Scientist: What is the target?

Colleague: A putative metal-dependent enzyme of the double-stranded beta helix superfamily, from the Rhizobium/Agrobacterium group, or possibly one domain of it. The site spans strand residues Y61, S62, R63 and E170, and loops carrying R55, E57 to T60, K84 to S86, K164 and T165.

Scientist: The target sequence is: MLLSSSAYQDVKMNEVLGELANRSSFLVREYLRSTRETLELMLAKPELLKGIPLRSEPGTYSRNLLLGEGDMSVWAMTWASGAKTSIHDHHCSCCFGVLQGSLTEIRYHSLEGNKVVERERVARNAGFIDCLLPSGPNIHMMANESSEDVISIHIYGYDHMLHKTSVRQEYEVVAG

The starting binder is this nanobody, numbered sequentially along its chain: EVQLVESGGGLVQAGGSLRLSCVASGITISGDKMAWYRQPPGNERDWVATIEGSSTNYADSVKGRFTVSRDNAKNTLYLQMNSLEPEDTATYYCWDNWNDIWGQGTLVTVSS

Predicted starting complex, target first:
Amino acid sequence: MLLSSSAYQDVKMNEVLGELANRSSFLVREYLRSTRETLELMLAKPELLKGIPLRSEPGTYSRNLLLGEGDMSVWAMTWASGAKTSIHDHHCSCCFGVLQGSLTEIRYHSLEGNKVVERERVARNAGFIDCLLPSGPNIHMMANESSEDVISIHIYGYDHMLHKTSVRQEYEVVAG
Amino acid sequence: EVQLVESGGGLVQAGGSLRLSCVASGITISGDKMAWYRQPPGNERDWVATIEGSSTNYADSVKGRFTVSRDNAKNTLYLQMNSLEPEDTATYYCWDNWNDIWGQGTLVTVSS
């Protein structure tokens, strides 16, 4: 239904865009809350993965699709000892939880071009949950620096039929 | 039909070099996480090297001697093997991790 011209008569640009900003911020927060709550449940009930075959190969990590629904995909990741990702950021939201074991997350500050410096390095133990948006600081690398297998659950804001991965850009660490 | 086909294996003397190729058809491997594995005679499959985007990673036993690379225009993954040792004797397999597709393998025999 179209609004009459009198409905727009006293409306100002900053009021229209302010309302959009408020509604959009609320929806983003609700989405992130839903993904976090889902991860909390899956980490509390590991039996939900029983009977689901998870690929695992030595030396690397593997991803196993649990759900693809529109612009959302849910994955179980298996990380053999020594597995690591590239240094990267994301073109979509990324929420993850560690179900079993411990992952090392290394976070980076961007410099010029594709160069980065290490900012922090922290262990993410079983039970850990975090969410990242593509607009925030999100350059990192994940690695299994332990001798044990790691399992993590990831919820990405991308359509797996349209994109191969959540990675937007890869980065290179500078020496010294 | 989706296939990965390895080639370039053969008999080579210790200290020699070989370049293995893995040609993909029915899929585009650009951007995929790809890996090389090897299976020595009578043994389990061992990880050799991984390429994901532009990042590469290698098993300790091959670091400095082997190089994995990809030519997107030819839809081909490569493994350059230098300073070969008898312990490198194995059937080498190409793997597209994202699509879970394995090649049939190519045999490399390194004689002493």

Colleague: All the structures and binding effects here come from computation; none is a laboratory measurement.

Scientist: In the binder's CDR1, D32 lies against target K164 and forms a salt bridge with it. Would D32L make the binder better?

Colleague: Probably not; it looks far worse, and no reliable bound structure emerges. Leucine is similar in size but uncharged, so losing the partner for that lysine is the likely cause.

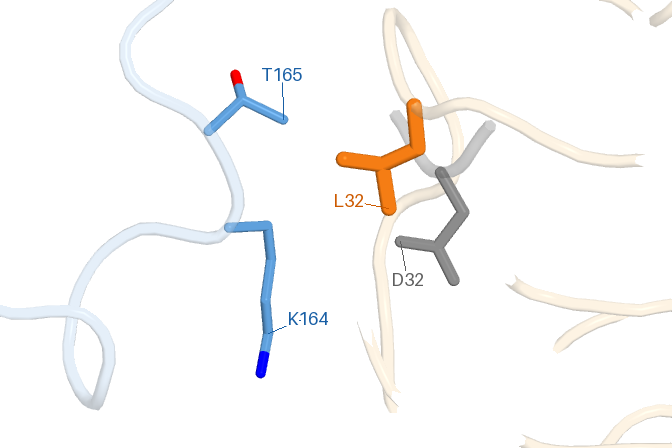
D32L near target K164 and T165, with the old side chain gray, the new one orange and target residues blue. Here and below, any dashes link polar atoms that lie close in one sampled model; the discussion ignores those that don't recur across predictions.

Scientist: N57 in CDR2 rests against target K84. Does N57Y reduce affinity?

Colleague: Yes, the predicted drop is large. The model cannot place this variant with confidence, so there are no contacts to explain why tyrosine fails in this background.

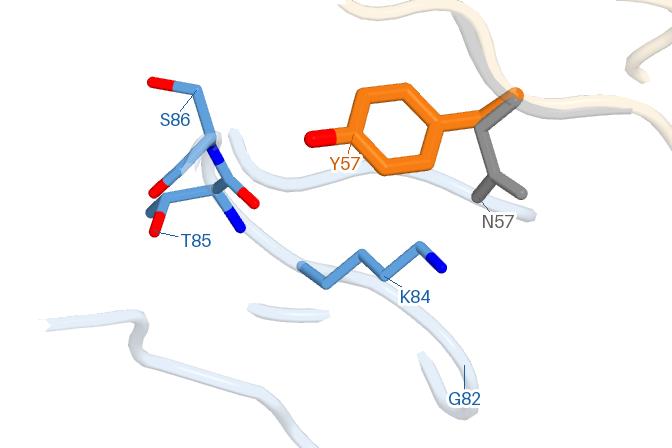
N57Y laid onto the earlier design's pose, with target G82, K84, T85 and S86.

Scientist: D100 in CDR3 packs against target R55 and makes a salt bridge to it. Is D100W a tighter or a looser binder than the start?

Colleague: Far looser, by prediction, with no dependable pose. Tryptophan can stack on arginine, but it cannot offset the positive charge, which probably matters more here.

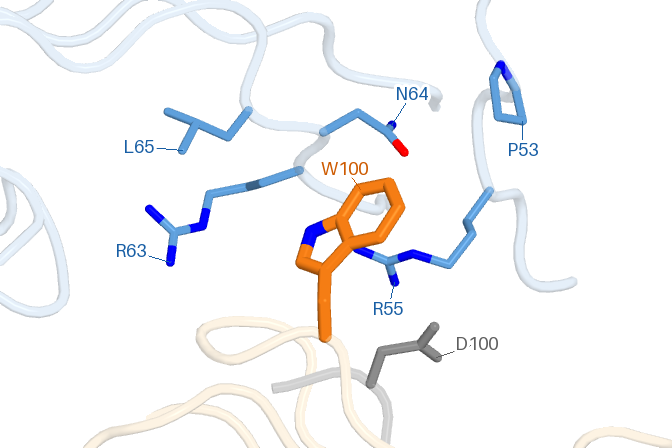
D100W with target P53, R55, R63, N64 and L65.

Scientist: K33 in CDR1 hydrogen-bonds to target T60 and the backbone of Y61, and also leans on Y61. Does K33L bind more strongly or more weakly?

Colleague: Much more strongly in the prediction, making it the best design so far. Leucine gives up the hydrogen bonds but still packs on Y61. Binder T50 now meets target T60, and binder N57 bonds to the backbone of target G82, although some packing by binder D32 and W98 disappears. Burying a long, charged lysine may have cost more than its bonds repaid.

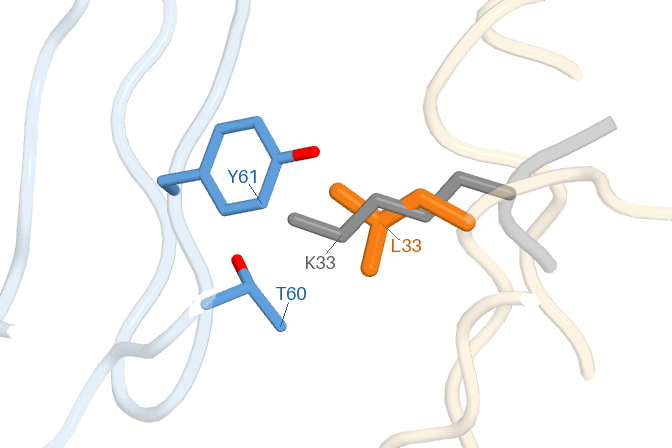
K33L beside target T60 and Y61.

Scientist: We carry L33 forward, then. N99 in CDR3 has no lasting contact with the target. Is N99E a neutral change?

Colleague: Yes, it is predicted to be neutral, and it is set aside. Glutamate gains a salt bridge with target K164, but binder D32 already pairs with that lysine, so another acid may add little.

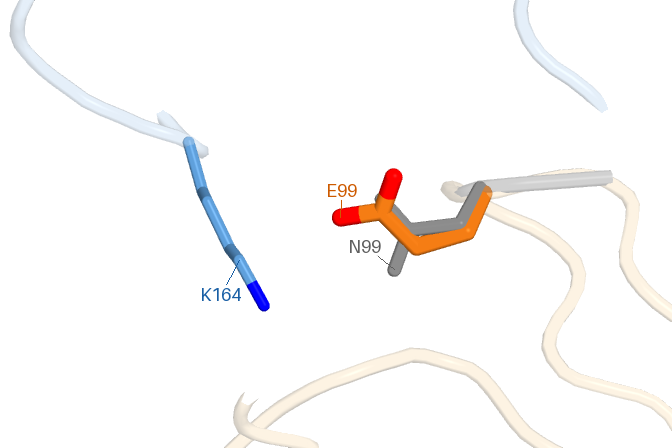
N99E with target K164.

Scientist: Binder L33 packs against target Y61. In CDR2, T50 sits on target T60, while G53 and T56 only graze target E170 and K84, respectively. Would L33G/T50P/G53L/T56V improve the binder?

Colleague: Probably not; it looks much worse and yields no trustworthy complex. Glycine removes packing, proline can distort the backbone, and leucine may crowd a turn, but the blame cannot be assigned to any one change.

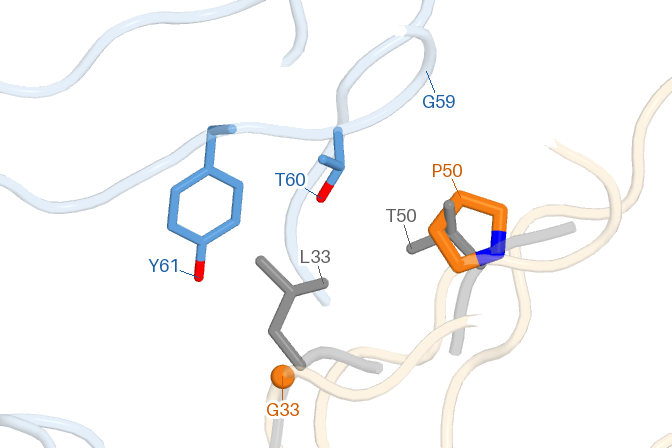
T50P and L33G with target G59, T60 and Y61.

Scientist: S54 in CDR2 hydrogen-bonds to target E170 through its backbone. Does S54G lower affinity?

Colleague: No, predicted affinity stays about as it is, so serine remains. Glycine only brushes E170, which suggests that neither the serine side chain nor that bond contributes much.

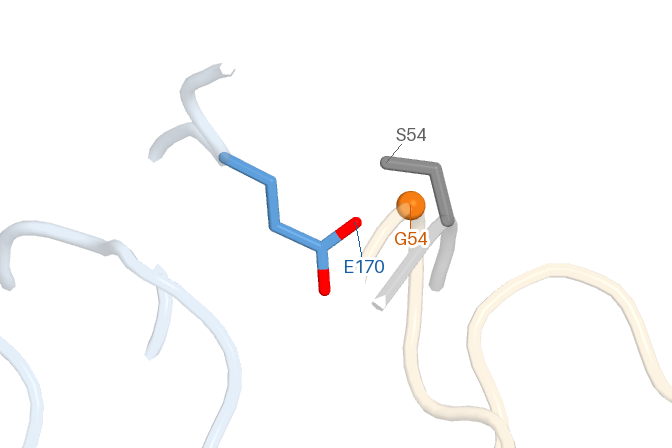
S54G beside target E170.

Scientist: Return to binder D100 and its salt bridge with target R55. Relative to the best design so far, is D100Q tighter or looser?

Colleague: It is computed to be far looser. Glutamine still packs on R55 and hydrogen-bonds to it, but the salt bridge goes, along with the backbone bond from binder N97 to R55 and the packing of binder T50 on target T60. Together with the tryptophan result, this points to a need for negative charge.

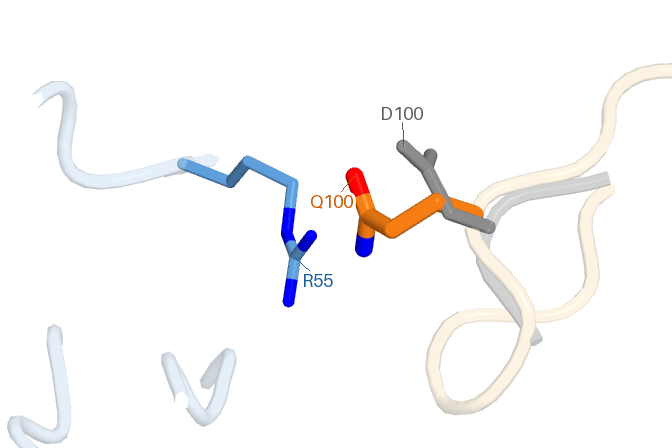
D100Q with target R55.

Scientist: E52 in CDR2 both packs against target Y61 and hydrogen-bonds to it. Which word fits E52Q, stronger or weaker?

Colleague: Weaker, and by a large predicted margin. Glutamine keeps the hydrogen bond but loses the packing. New contacts from binder N97 to target R55 and from binder W98 to target Y61 do not compensate. A carboxylate may accept the tyrosine's hydrogen bond better than an amide, though the contacts hardly explain so large a loss.

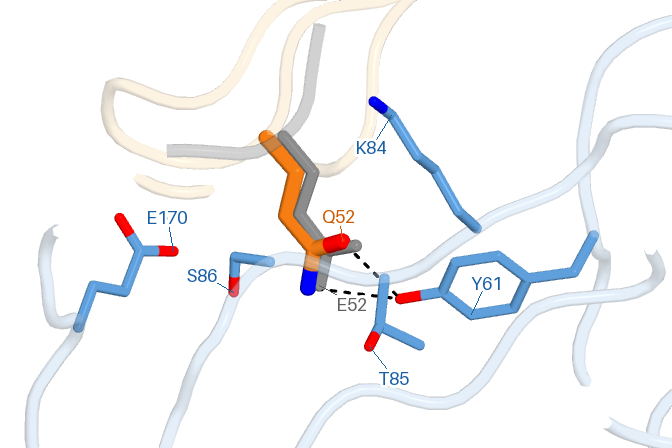
E52Q with target Y61, K84, T85, S86 and E170.

Scientist: Back at binder S54, whose backbone bonds to target E170, is S54T neutral?

Colleague: Yes, the prediction is essentially unchanged, and we keep serine. Threonine makes the same backbone bond, so its extra methyl group seems to matter little.

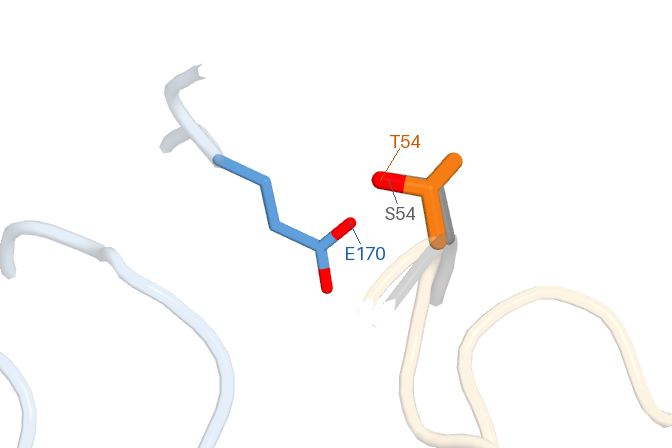
S54T beside target E170.

Scientist: Binder L33 lies against target Y61. Would L33V make a better binder?

Colleague: Probably not; it looks unchanged, so leucine stays. Valine also packs on Y61. Binder E52 gains a bond to the backbone of target S86 but comes close to the like charge of target E170, and binder N97 gains a bond to target R55. Either modest, uncharged side chain appears adequate.

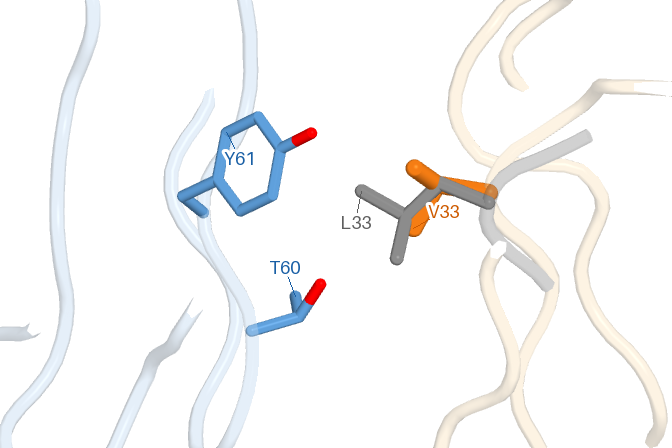
L33V beside target T60 and Y61.

Scientist: I29 in CDR1 makes only glancing contact with target K164. Does I29K reduce affinity?

Colleague: Yes, sharply, according to the model. The new lysine hardly touches K164 either, but that residue loses its bond to the backbone of binder T28 and its salt bridge with binder D32. Binder N97 also lets go of the target Y61 backbone, while binder W98 picks up target W75. Isoleucine may brace CDR1, and a positive charge may be unwelcome near K164.

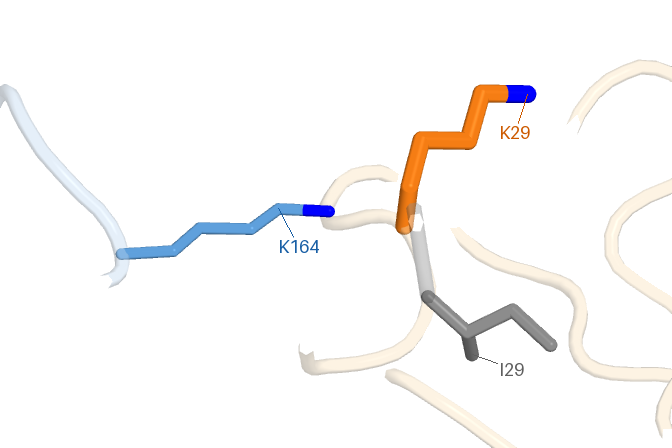
I29K near target K164, with the old binder laid onto the new pose.

Scientist: Now take L33N/S54G/N57Y/N99E. Binder L33 packs on target Y61, the S54 backbone bonds to target E170, N57 touches target K84 and bonds to the G82 backbone, and N99 has no steady partner. Tighter or looser?

Colleague: Tighter in the prediction, and this becomes the best design so far. Y57 packs against target K84 and bonds to the T85 backbone, E99 forms a salt bridge with target K164, and G54 keeps the backbone bond. N33 scarcely reaches target Y61. Binder E52 trades its packing on Y61 for packing and hydrogen bonds at target S86, while binder T50 loses target T60 and binder N97 loses a bond to target S62.

No single change can take the credit. S54G and N99E each looked neutral alone, and N57Y looked very harmful in the starting design, so the tyrosine's effect seems to depend on its neighbors.

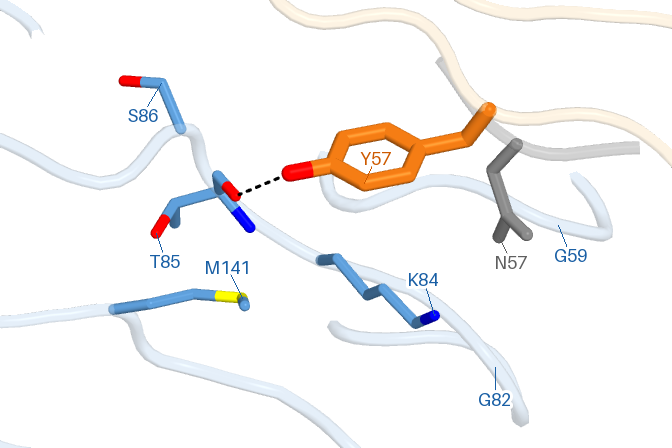
N57Y with target G59, G82, K84, T85, S86 and M141.

Scientist: All of those go forward. G31 in CDR1 has no consistent target contact. Does G31D bind more strongly or more weakly?

Colleague: Neither; predicted binding is about equal, and glycine stays. Aspartate finds no regular partner either, so its charge presumably has little to act on.

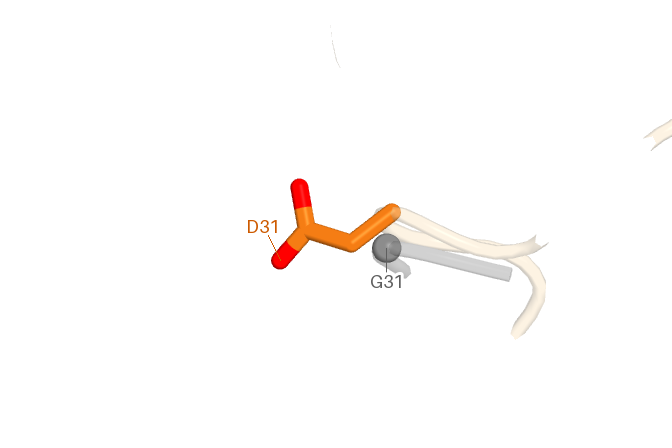
G31D, with no target residue close enough to be drawn.

Scientist: Binder G54 bonds through its backbone to target E170. Is G54D neutral for binding?

Colleague: Yes, it is computed to be neutral, and is not adopted. The backbone bond survives. An acid might be expected to repel E170, but the tolerance of serine, glycine, threonine and aspartate suggests this side chain plays little part.

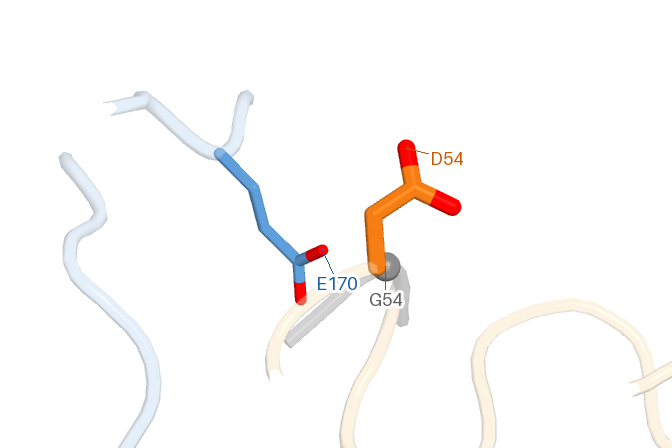
G54D beside target E170.

Scientist: Binder D32 pairs with target K164, and S55 in CDR2 touches target S86. In CDR3, W95 packs on target E57 and T60, and W98 on target Y61 and R63. Would D32G/S55D/W95F/W98F be an improvement?

Colleague: Probably not; it looks far worse, with no credible bound arrangement. Losing D32 fits the earlier leucine result, and smaller rings would cover less surface, but these effects cannot be separated.

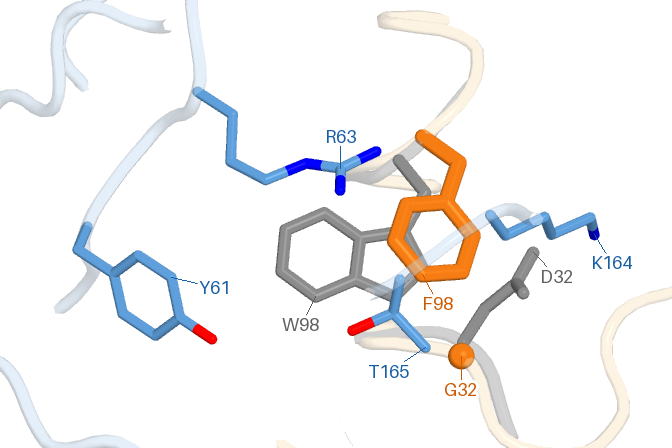
W98F and D32G laid onto the earlier design's pose, with target Y61, R63, K164 and T165.

Scientist: Binder Y57 rests on target K84 and hydrogen-bonds to the T85 backbone. Does Y57W reduce affinity?

Colleague: No, it raises predicted affinity and gives the best design so far. Tryptophan loses that bond but spreads across target K84, T85 and S86. Binder N33 now packs on target Y61, and binder W98 gains a hydrogen bond to Y61 and uses its backbone to bond to target R63. The broader ring probably covers this loop better and may help seat the rest of the interface.

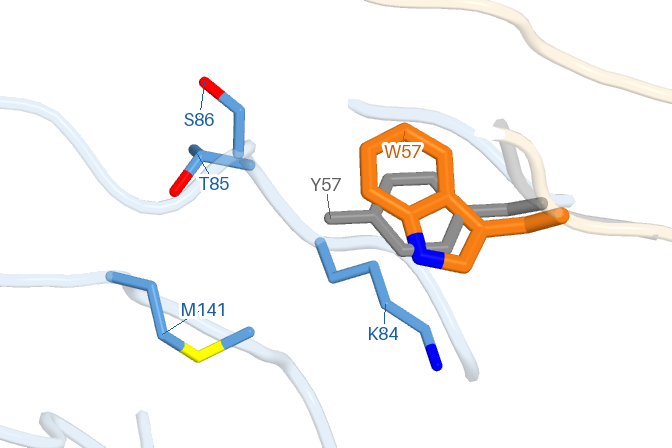
Y57W with target K84, T85, S86 and M141.

Scientist: With W57 in place, consider binder I29 again, still only skimming target K164. Is I29V tighter or looser?

Colleague: Neither; predicted affinity roughly matches, so isoleucine stays. Valine makes the same faint contact. Unlike lysine, it is branched and hydrophobic, which may preserve the loop's support.

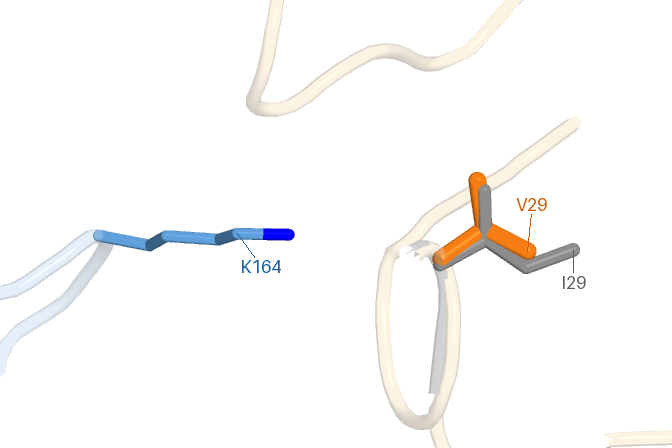
I29V near target K164.

Scientist: Which design is best overall?

Colleague: The one carrying K33N/S54G/N57W/N99E relative to the start. It is predicted to bind far better, with a confidently modelled interface. Its sequence is: EVQLVESGGGLVQAGGSLRLSCVASGITISGDNMAWYRQPPGNERDWVATIEGGSTWYADSVKGRFTVSRDNAKNTLYLQMNSLEPEDTATYYCWDNWEDIWGQGTLVTVSS

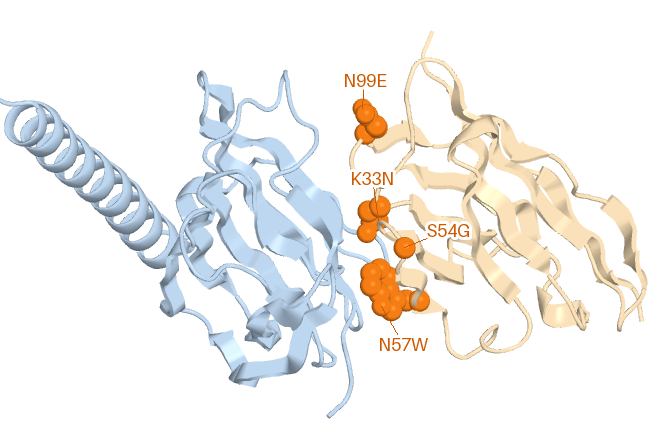
The final complex, with the target pale blue, the binder pale orange and side chains that differ from the start as orange spheres.

Scientist: So what does this target want from a binder?

Colleague: The predictions favor acids at binder positions 32 and 100, facing target K164 and R55, and glutamate at 52, bonding to target Y61 and S86. They favor a modest, uncharged side chain at 33 and a branched hydrophobic one at 29. Tryptophan at 57 suits the target's K84 to S86 loop once the accompanying changes are present.

Binder W95 and W98 also pack into the modelled interface, as do framework residues Y37, W47 and W102 along the target's E57 to T60 loop, though none is tested alone. Positions 31, 54 and 99 look tolerant of the substitutions tried. The predictions argue against lysine at 29 or 33 and against removing the negative charge at 32, 52 or 100, even when the replacement can still hydrogen-bond.